Target, RNA polymerase factor sigma-70 from Clostridium (possibly a single domain of it): MDFNYVEELVYKCRSGDKLSKEKLAQEFRPLIINISKRTFIDGYEIHDLHNECYKSLFKCLELYNLDKHRFVAYATNAIKNNMNDLIKGTY

Starting antibody, heavy (H:) and light (L:) variable domains: VH: QVQLQQSGAELVRPGTSVKISCKASGYNFTSMVIGWVKQRPGHGLEWIGDIELLKDMINYNEKFKGKATLTADTSSSTAYMQLSSLTSEDSAVYFCATSVKKREYWGQGTTLTVSS VL: DIQMTQSSSSFSVSLGDRTTITCKASEDILGWLAWFQQKPGNAPRLLISGASNLLTGVPSRFSGSGSGKDYTLSITSLQTEDVATYYCQQYGSIPETFGGGTKLEIK

A model of the two together, with the target as the first chain:
């Protein structure tokens, strides 16, 4: 994943570029698949996990501080925290 | 119970192609993501790629682009990996794997020997 | 690509002892680390995901820890069935990459 390209896509998404949102999802797809196949939650099928990861990604896109942090690290940490919360919440 | 059954061992000559199969049972095949892993003796494990069957989308390790081709046949619940332009460096055990129902399932492995 | 280093390729351990296997990443992987067990002639078996999440059916004597670049697999009371090769794998960056493996043997 090219961090600078992802930063460009995020800036474009926040500026209203609809195509950049789809490209952002495409950049994260391999990572989302890898995370999902290593996440195990009662009542969730693999595509439910994919969907949870995409929800976290797009929430990060809304909340990200463009001045402060690399988006990739921010989003991957948020996805991890969300998946861990779902694991705890299914007990 | 989910099972992945791979095709048998292959002995082939350099420059040829081979197609390794991975037949899935015990789960809805179109909902699976099937991954492929290469293992050479003494060299550890390498991820080759994944195929997401619902969306027919494939992710490759850049190292294996042009070497490996991932496909699937939903009517037979079988995933395939074709390896082309074979060399001795392609001699390895190849595994398919999937994660469903809180577990990770692996095929038994397919040994490929490329010998002149 | 992120390099995963397991500094020991093999070592011998007494039954019932505690042992640790270490794994170092060339870059921060944010805890996206898995541990696999593989016995000769078999496919790898996933033991731990997310650095510390023990999979269902894996004995509780296995545990994982670590953050950043440094990760550890612990076995607190070694059993005969634990004789195997252990691999770490990062999945926080593409491509996923594996460590070289650590073979445990019984003294």
């Amino acid at each position: 994943m090219d961090f600078n390209y992802v930063e460009e896509l995020v800036y474009k998404c926040r500026s209203g570029d609809k195509l950049s949102k789809e490209k952002l999802a495409q950049e994260f797809r391999p990572l989302i698949i890898n995370i999902s196949k290593r996440t195990f939650i009662d009542g969730y099928e693999i595509h439910d996990l994919h969907n949870e990861c995409y929800k976290s990604l797009f929430k990060c896109l809304e909340l990200y501080n463009l001045d402060k942090h690399r988006f990739v690290a921010y989003a991957t940490n948020a996805i991890k925290n969300n998946m861990n919360d779902l694991i705890k919440g299914t007990y | 119970q989910v099972q992945l059954q791979q095709s048998g061992a292959e002995l082939v000559r350099p420059g040829t192609s081979v197609k390794i199969s991975c037949k899935a049972s015990g789960y809805n095949f179109t909902s699976m993501v099937i991954g492929w892993v290469k293992q050479r003796p003494g060299h550890g494990l390498e991820w080759i790629g994944d195929i997401e069957l619902l969306k027919d989308m494939i992710n490759y390790n850049e190292k294996f682009k042009g070497k490996a081709t991932l496909t699937a046949d939903t009517s037979s619940s079988t995933a395939y990996m074709q390896l082309s332009s074979l060399t001795s460096e392609d001699s390895a055990v190849y595994f398919c794997a999937t994660s469903v129902k809180k577990r990770e399932y692996w095929g038994q492995g397919t040994t490929l020997t490329v010998s002149s | 690509d992120i390099q995963m280093t397991q500094s020991s390729s093999s070592f011998s351990v007494s039954l019932g002892d505690r042992t640790t296997i270490t794994c170092k990443a060339s870059e921060d992987i944010l805890g996206w680390l898995a541990w696999f067990q593989q016995k000769p002639g078999n496919a790898p078996r996933l033991l731990i995901s997310g650095a510390s999440n023990l999979l269902t059916g894996v004995p509780s004597r296995f545990s994982g820890s670590g953050s950043g670049k440094d990760y550890t697999l612990s076995i607190t009371s070694l059993q005969t069935e634990d004789v195997a090769t252990y691999y770490c794998q990062q999945y926080g960056s593409i491509p996923e990459t594996f460590g070289g493996g650590t073979k445990l043997e019984i003294k």

Sigma factors help bacterial RNA polymerase recognize promoters. Both the structures and the outcomes below are computed by a prediction model; no assay has tested any of them. Residues are numbered sequentially along each chain.

The modelled site is a mostly helical surface, greasy in places and rich in positive charge. R29, I33, N34, I35 and K37 line one stretch, with R38 and F40 in the loop after it. I46 and H50 flank it on the heavy-chain side, and K80, M83 and N84 on the light-chain side. In the starting antibody, H:D50 and L:E96 pair with K37, H:E104 pairs with R38, and L:W32 and L:Y91 both lie against I35.

## Design 1: H:E52Y + H:M57V + L:I94M

H:E52, in CDR-H2, formed a salt bridge with R29 and hydrogen bonds to H47 and H50, while also touching I33. Nearby H:M57 lay on R29, and L:I94, in CDR-L3, lay on P30. Together the three mutations came out ahead in the prediction, and this design became the baseline. H:Y52 gave up the salt bridge but packed on I33, I46 and H50. H:V57 reached I33 as well as R29, and L:M94 added L31. A likely reason is that an aromatic ring suits this greasy patch better than a charged side chain does.

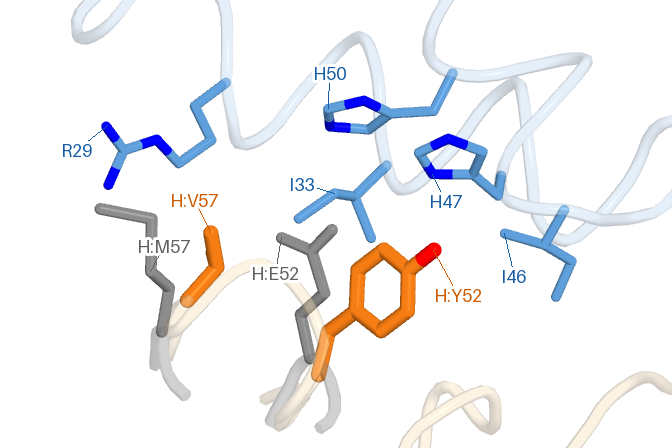
H:E52Y and H:M57V beside target residues R29, I33, I46, H47 and H50, with old side chains in gray, new ones in orange and the target in blue. Each close-up shows one of several predicted models, with close polar atoms joined by dashes; the text goes by what most predictions agree on, which may be fewer bonds.

## Design 2: L:G31N + L:W32F + L:Y91I + L:G92S

All four mutations sit in light-chain loops. L:W32 (CDR-L1) covered I35, K80 and M83, and L:Y91 (CDR-L3) leaned on N34, I35 and R38. L:G92 made only fleeting contact, and L:G31 none that lasted. The group was predicted to strengthen binding and became the new baseline. L:F32 kept its predecessor's contacts and added N84. L:I91 still packed on R38, and its backbone now hydrogen-bonded to N34. L:S92 bonded to K80 through both its backbone and its side chain. That side-chain bond is something glycine cannot offer, which may be part of the gain.

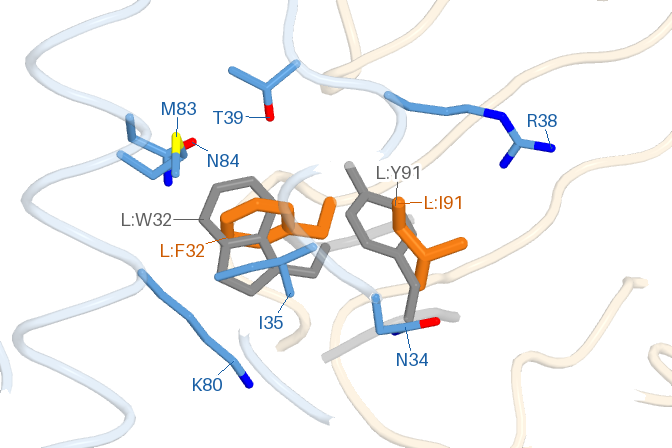
L:W32F and L:Y91I beside target residues N34, I35, R38, T39, K80, M83 and N84.

## Design 3: H:Y52K + H:S99D + L:A34D + L:E96Y

In the baseline, H:Y52 packed on I33, I46 and H50, and H:S99 (CDR-H3) rested on F40. L:A34 (CDR-L1) grazed R38, while L:E96 (CDR-L3) held a salt bridge with K37 and touched N34. This design fell far behind in the prediction, so the baseline stood. The model did not settle on a placement for the variant, so its new contacts can't be read. One plausible factor is charge: lysine at H:52 brings a positive group to a greasy patch near R29, and L:E96Y removes K37's negative partner.

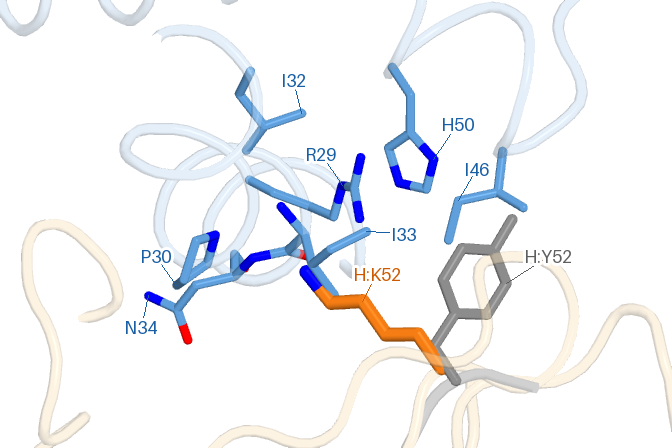
H:Y52K laid onto the earlier design's pose, near target residues R29, P30, I32, I33, N34, I46 and H50.

## Design 4: H:V57T + L:F32M + L:I91Y + L:S92D

H:V57 touched R29 and I33. L:F32 lay across I35, K80, M83 and N84, L:I91 contacted N34 and R38, and L:S92 bonded to K80. Binding was predicted to weaken greatly, and the baseline was kept. H:T57 and L:Y91 held the same partners as before, and L:D92 even formed a salt bridge with K80. L:M32, however, no longer reached M83 or N84. Losing the flat aromatic ring there may have mattered, though the four mutations can't be separated.

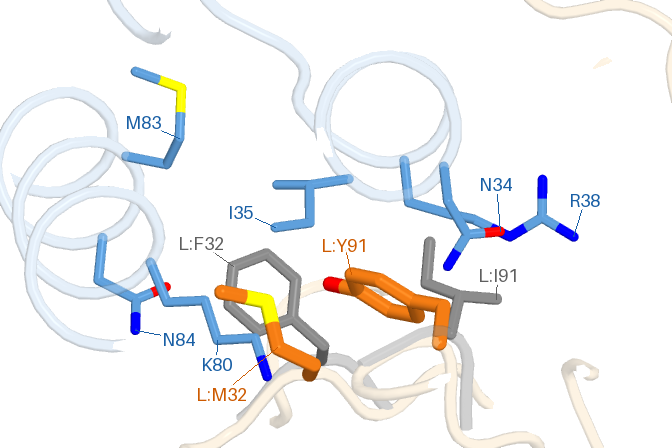
L:F32M and L:I91Y beside target residues N34, I35, R38, K80, M83 and N84.

## Design 5: H:N59P + L:N53H + L:E96G

H:N59 (CDR-H2) packed on P30 and hydrogen-bonded to its backbone. L:N53 (CDR-L2) brushed I87, and L:E96 paired with K37. The prediction put this design about level with the baseline, which was retained. H:P59 still packed on P30, but its side chain cannot form the hydrogen bond. L:H53 turned toward the antibody's own L:Y91 position, and L:G96 had no steady contact. L:I91 picked up contacts with N34 and K37, which may have offset some of the loss.

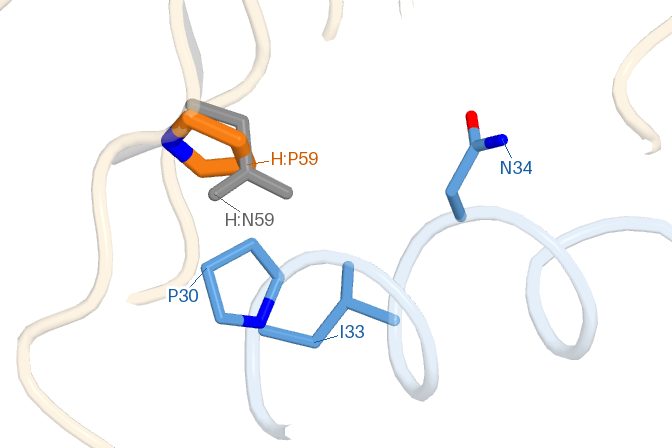
H:N59P beside target residues P30, I33 and N34.

## Design 6: L:F32M + L:I91A + L:S92D + L:M94N

This set changed four light-chain positions: L:F32 on I35, K80, M83 and N84; L:I91 on N34 and R38; L:S92 on K80; and L:M94 on P30 and N34. It came out far behind, leaving the baseline unchanged. L:M32 lost M83 and N84, L:A91 barely reached N34, and L:N94 swapped its packing for a hydrogen bond to N34. L:D92 gained a salt bridge with K80 but lost its backbone bond there. The shared trend is less nonpolar surface against the target, a reasonable but unproven explanation.

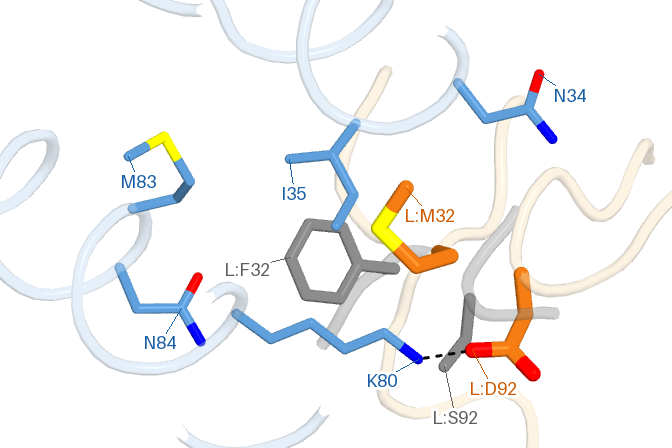
L:F32M and L:S92D beside target residues N34, I35, K80, M83 and N84.

## Design 7: H:L53P + L:F32M + L:M94I

H:L53 (CDR-H2) had no steady target contact. L:F32 spanned I35, K80, M83 and N84, and L:M94 packed on P30 and N34. The design came out behind, by a plain margin, and was not carried forward. L:I94 kept both of its partners and H:P53 still touched nothing, while L:M32 again lost M83 and N84. The visible change therefore points to the missing ring at L:32, although a proline can also disturb its own loop.

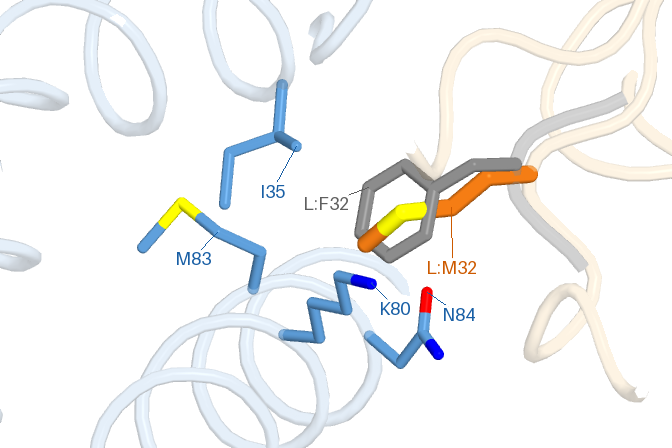
L:F32M beside target residues I35, K80, M83 and N84.

## Design 8: H:S99N + H:R103F + L:M94L

H:S99 packed on F40, H:R103 (also CDR-H3) made no steady contact, and L:M94 packed on P30 and N34. Binding was predicted to weaken by a large margin, so the baseline held. Yet H:N99 kept F40 and gained a hydrogen bond to the backbone of K37, H:F103 grazed F40, and L:L94 kept both partners. Elsewhere, H:N59 lost its bond to P30. These contacts don't account for so large a drop.

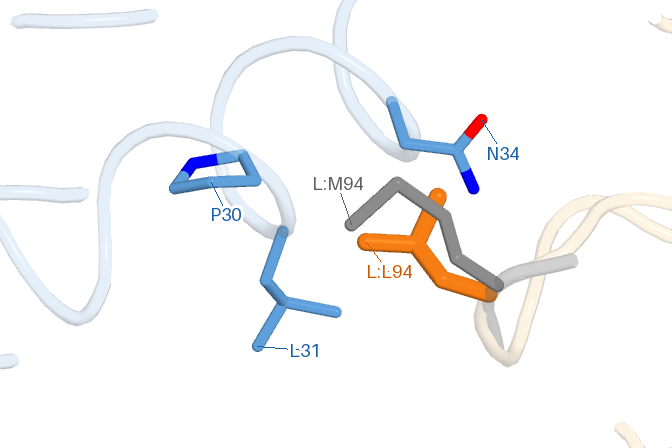
L:M94L beside target residues P30, L31 and N34.

## Design 9: H:Y27K + H:K55D + L:E96D

H:Y27 (CDR-H1) had no steady contact in the baseline. H:K55 (CDR-H2) sat close to R29, two positive charges side by side, and L:E96 paired with K37 and packed on N34. This combination came out ahead and became the baseline. H:D55 packed on R29, and L:D96 kept the salt bridge with K37 while hydrogen-bonding to N34. H:K27 still touched nothing. Replacing a like charge with an opposite one near R29 is a sensible partial explanation.

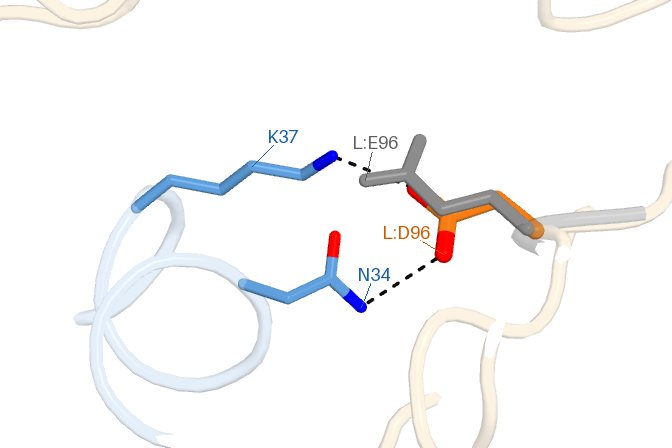
L:E96D beside target residues N34 and K37.

## Design 10: H:K101T + L:F32L + L:S49M + L:S92G

H:K101 (CDR-H3) skimmed F40 and E45. L:F32 covered I35, K80, M83 and N84, the framework residue L:S49 packed on R38, and L:S92 bonded to K80 twice over. The result was far behind the baseline, which stayed in place. L:L32 kept only K80, and L:G92 retained just its backbone bond. L:M49 did add F40. Leucine is nonpolar but has no ring, so it may cover this patch less well than phenylalanine.

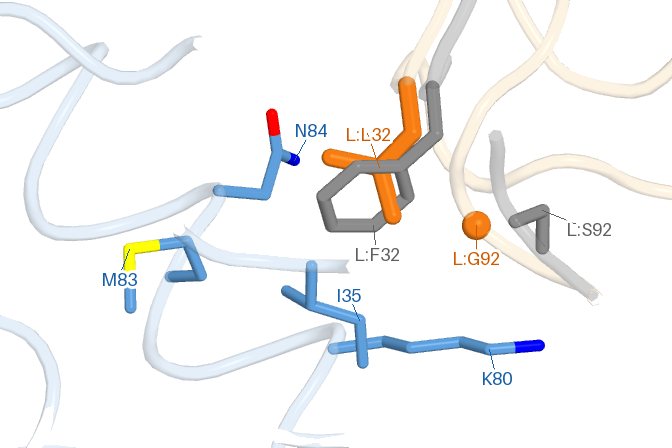
L:F32L and L:S92G beside target residues I35, K80, M83 and N84.

## Design 11: H:E104V + L:N53G + L:D96G

H:E104 (CDR-H3) formed a salt bridge with R38, L:D96 formed one with K37 and bonded to N34, and L:N53 only brushed I87. Predicted binding dropped sharply, and the baseline was kept. H:V104 and L:G96 barely touched the target. Two negative partners for positive residues vanished at once, the likeliest cause, but the design can't say which counted more.

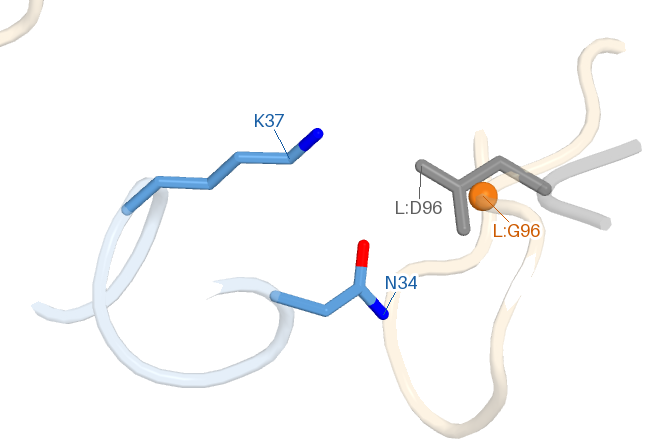
L:D96G beside target residues N34 and K37.

## Design 12: H:Y52N + H:N59Y + L:Q89Y

H:Y52 packed on I33 and H50, H:N59 packed on P30 and bonded to its backbone, and L:Q89 (CDR-L3) hydrogen-bonded to R38. The design was predicted to bind far more weakly and was set aside. H:N52 hardly touched its old partners. H:Y59 packed on P30 and I33 without the hydrogen bond, and L:Y89 packed on R38 instead of bonding to it. Asparagine is small and polar, so it probably offers I33 little.

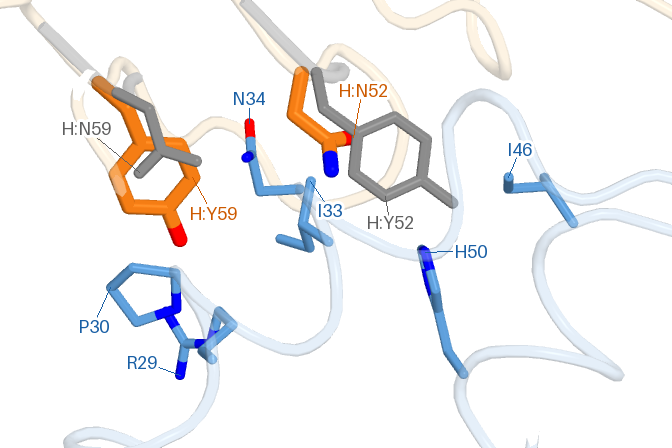
H:N59Y and H:Y52N beside target residues R29, P30, I33, N34, I46 and H50.

## Design 13: H:D55K + H:E104L + L:S92G

H:D55 packed on R29, H:E104 held its salt bridge with R38, and L:S92 bonded to K80 through backbone and side chain. With all three replaced, the design came out far behind and the baseline remained. H:K55 barely touched R29, H:L104 packed on R38 without a charge to offer, and L:G92 kept only the backbone bond. Poorer charge matching is the probable theme.

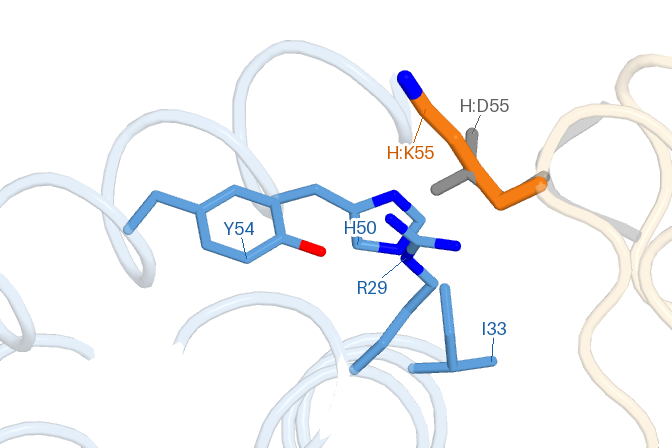
H:D55K beside target residues R29, I33, H50 and Y54.

## Design 14: H:D50N + H:K102Y + L:L30V + L:S92T

H:D50 (CDR-H2) paired with K37, and H:K102 (CDR-H3) packed on F40. L:L30 (CDR-L1) packed on K80, with a backbone bond to N84, and L:S92 bonded to K80. The prediction placed this design far behind, so the baseline stood. No reliable placement emerged, leaving the new contacts unknown. Asparagine has no charge to pair with K37, which may have contributed.

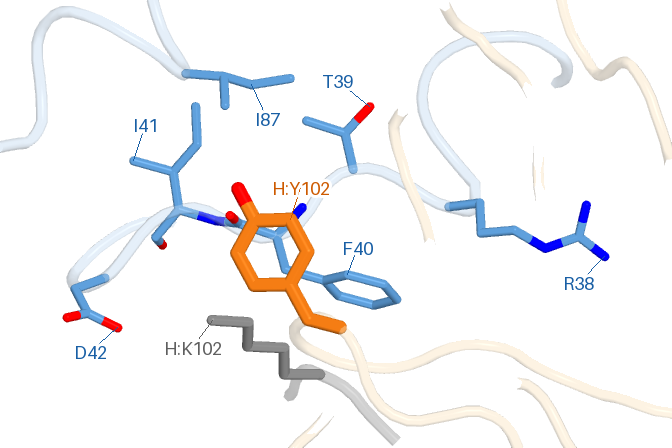
H:K102Y laid onto the earlier design's pose, near target residues R38, T39, F40, I41, D42 and I87.

## Design 15: H:D55K + L:I91Y + L:S92G

H:D55 packed on R29, L:I91 bonded to N34 through its backbone and packed on K37, and L:S92 bonded to K80. This design came out behind, plainly rather than drastically, and was not adopted. H:K55 barely met R29, L:Y91 kept N34 but moved its packing from K37 to R38, and L:G92 lost the side-chain bond. The like charges at R29 may again have played a part.

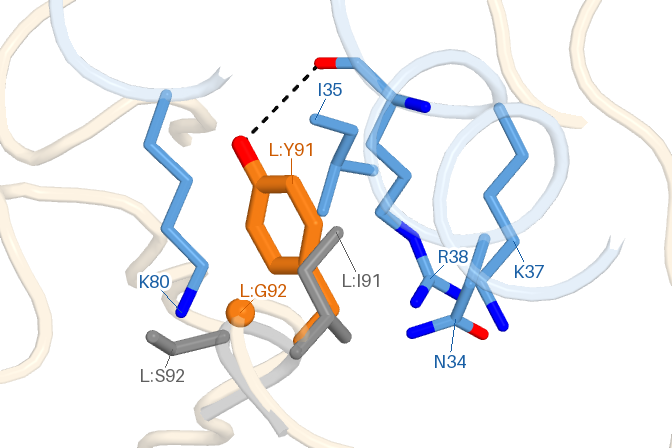
L:I91Y and L:S92G beside target residues N34, I35, K37, R38 and K80.

## Design 16: L:L30P + L:L55Q + L:I91R

L:L30 packed on K80 and bonded to N84 through its backbone, L:L55 (CDR-L2) packed on F40, and L:I91 contacted N34 and K37. Predicted binding weakened greatly, and the baseline was unchanged. The model gave no dependable placement. Arginine at L:91 would put positive charge near K37 and R38, a plausible problem that the contacts can't confirm.

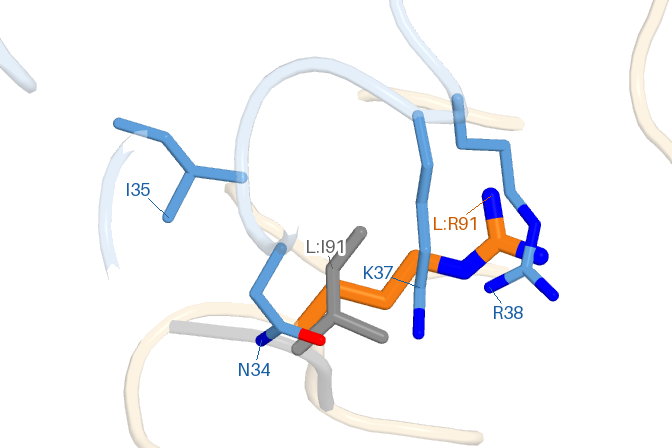
L:I91R laid onto the earlier design's pose, near target residues N34, I35, K37 and R38.

## The best design

Design 9 remained the best, and is predicted to bind far better than the starting antibody.

Its sequence, heavy and light domains: VH: QVQLQQSGAELVRPGTSVKISCKASGKNFTSMVIGWVKQRPGHGLEWIGDIYLLDDVINYNEKFKGKATLTADTSSSTAYMQLSSLTSEDSAVYFCATSVKKREYWGQGTTLTVSS VL: DIQMTQSSSSFSVSLGDRTTITCKASEDILNFLAWFQQKPGNAPRLLISGASNLLTGVPSRFSGSGSGKDYTLSITSLQTEDVATYYCQQISSMPDTFGGGTKLEIK

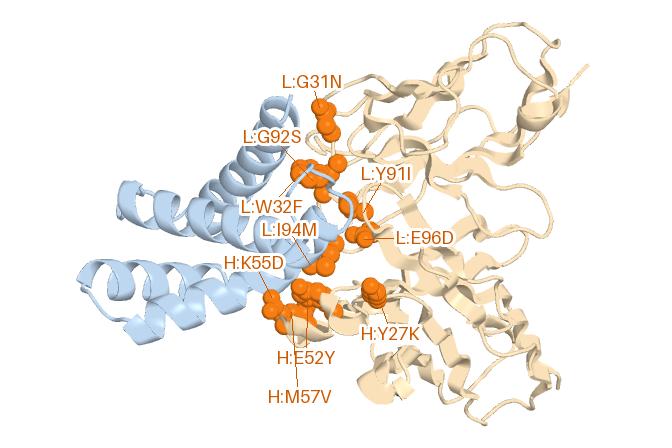
The whole final complex, with the target in pale blue, the antibody in pale orange and the side chains that differ from the start as orange spheres.

## What this target wants from a binder

The predictions favor negative charge facing the basic residues. H:D50 and L:D96 pair with K37, H:E104 pairs with R38, and H:D55 sits by R29. Designs that removed the charge at H:50, H:55 or H:104 all came out behind, always alongside other mutations. L:96 is less certain: glycine there was about level in one combination and far behind in another.

They also favor nonpolar side chains at the greasy spots: tyrosine at H:52 against I33 and H50, phenylalanine at L:32 across I35, K80, M83 and N84, and isoleucine at L:91. Methionine or leucine at L:32 always came with a loss, as did lysine or asparagine at H:52. Methionine at L:94 belongs to the best design, but why its close relatives lagged is unclear.

Serine at L:92 suits K80. Aspartate, glycine and threonine there all appeared in weaker designs, even when aspartate formed a salt bridge. What to avoid, then, is positive charge near R29, K37 and R38, and small or polar replacements on the greasy patch. Since nearly every lesson comes from grouped mutations, each is best treated as a lead to test singly.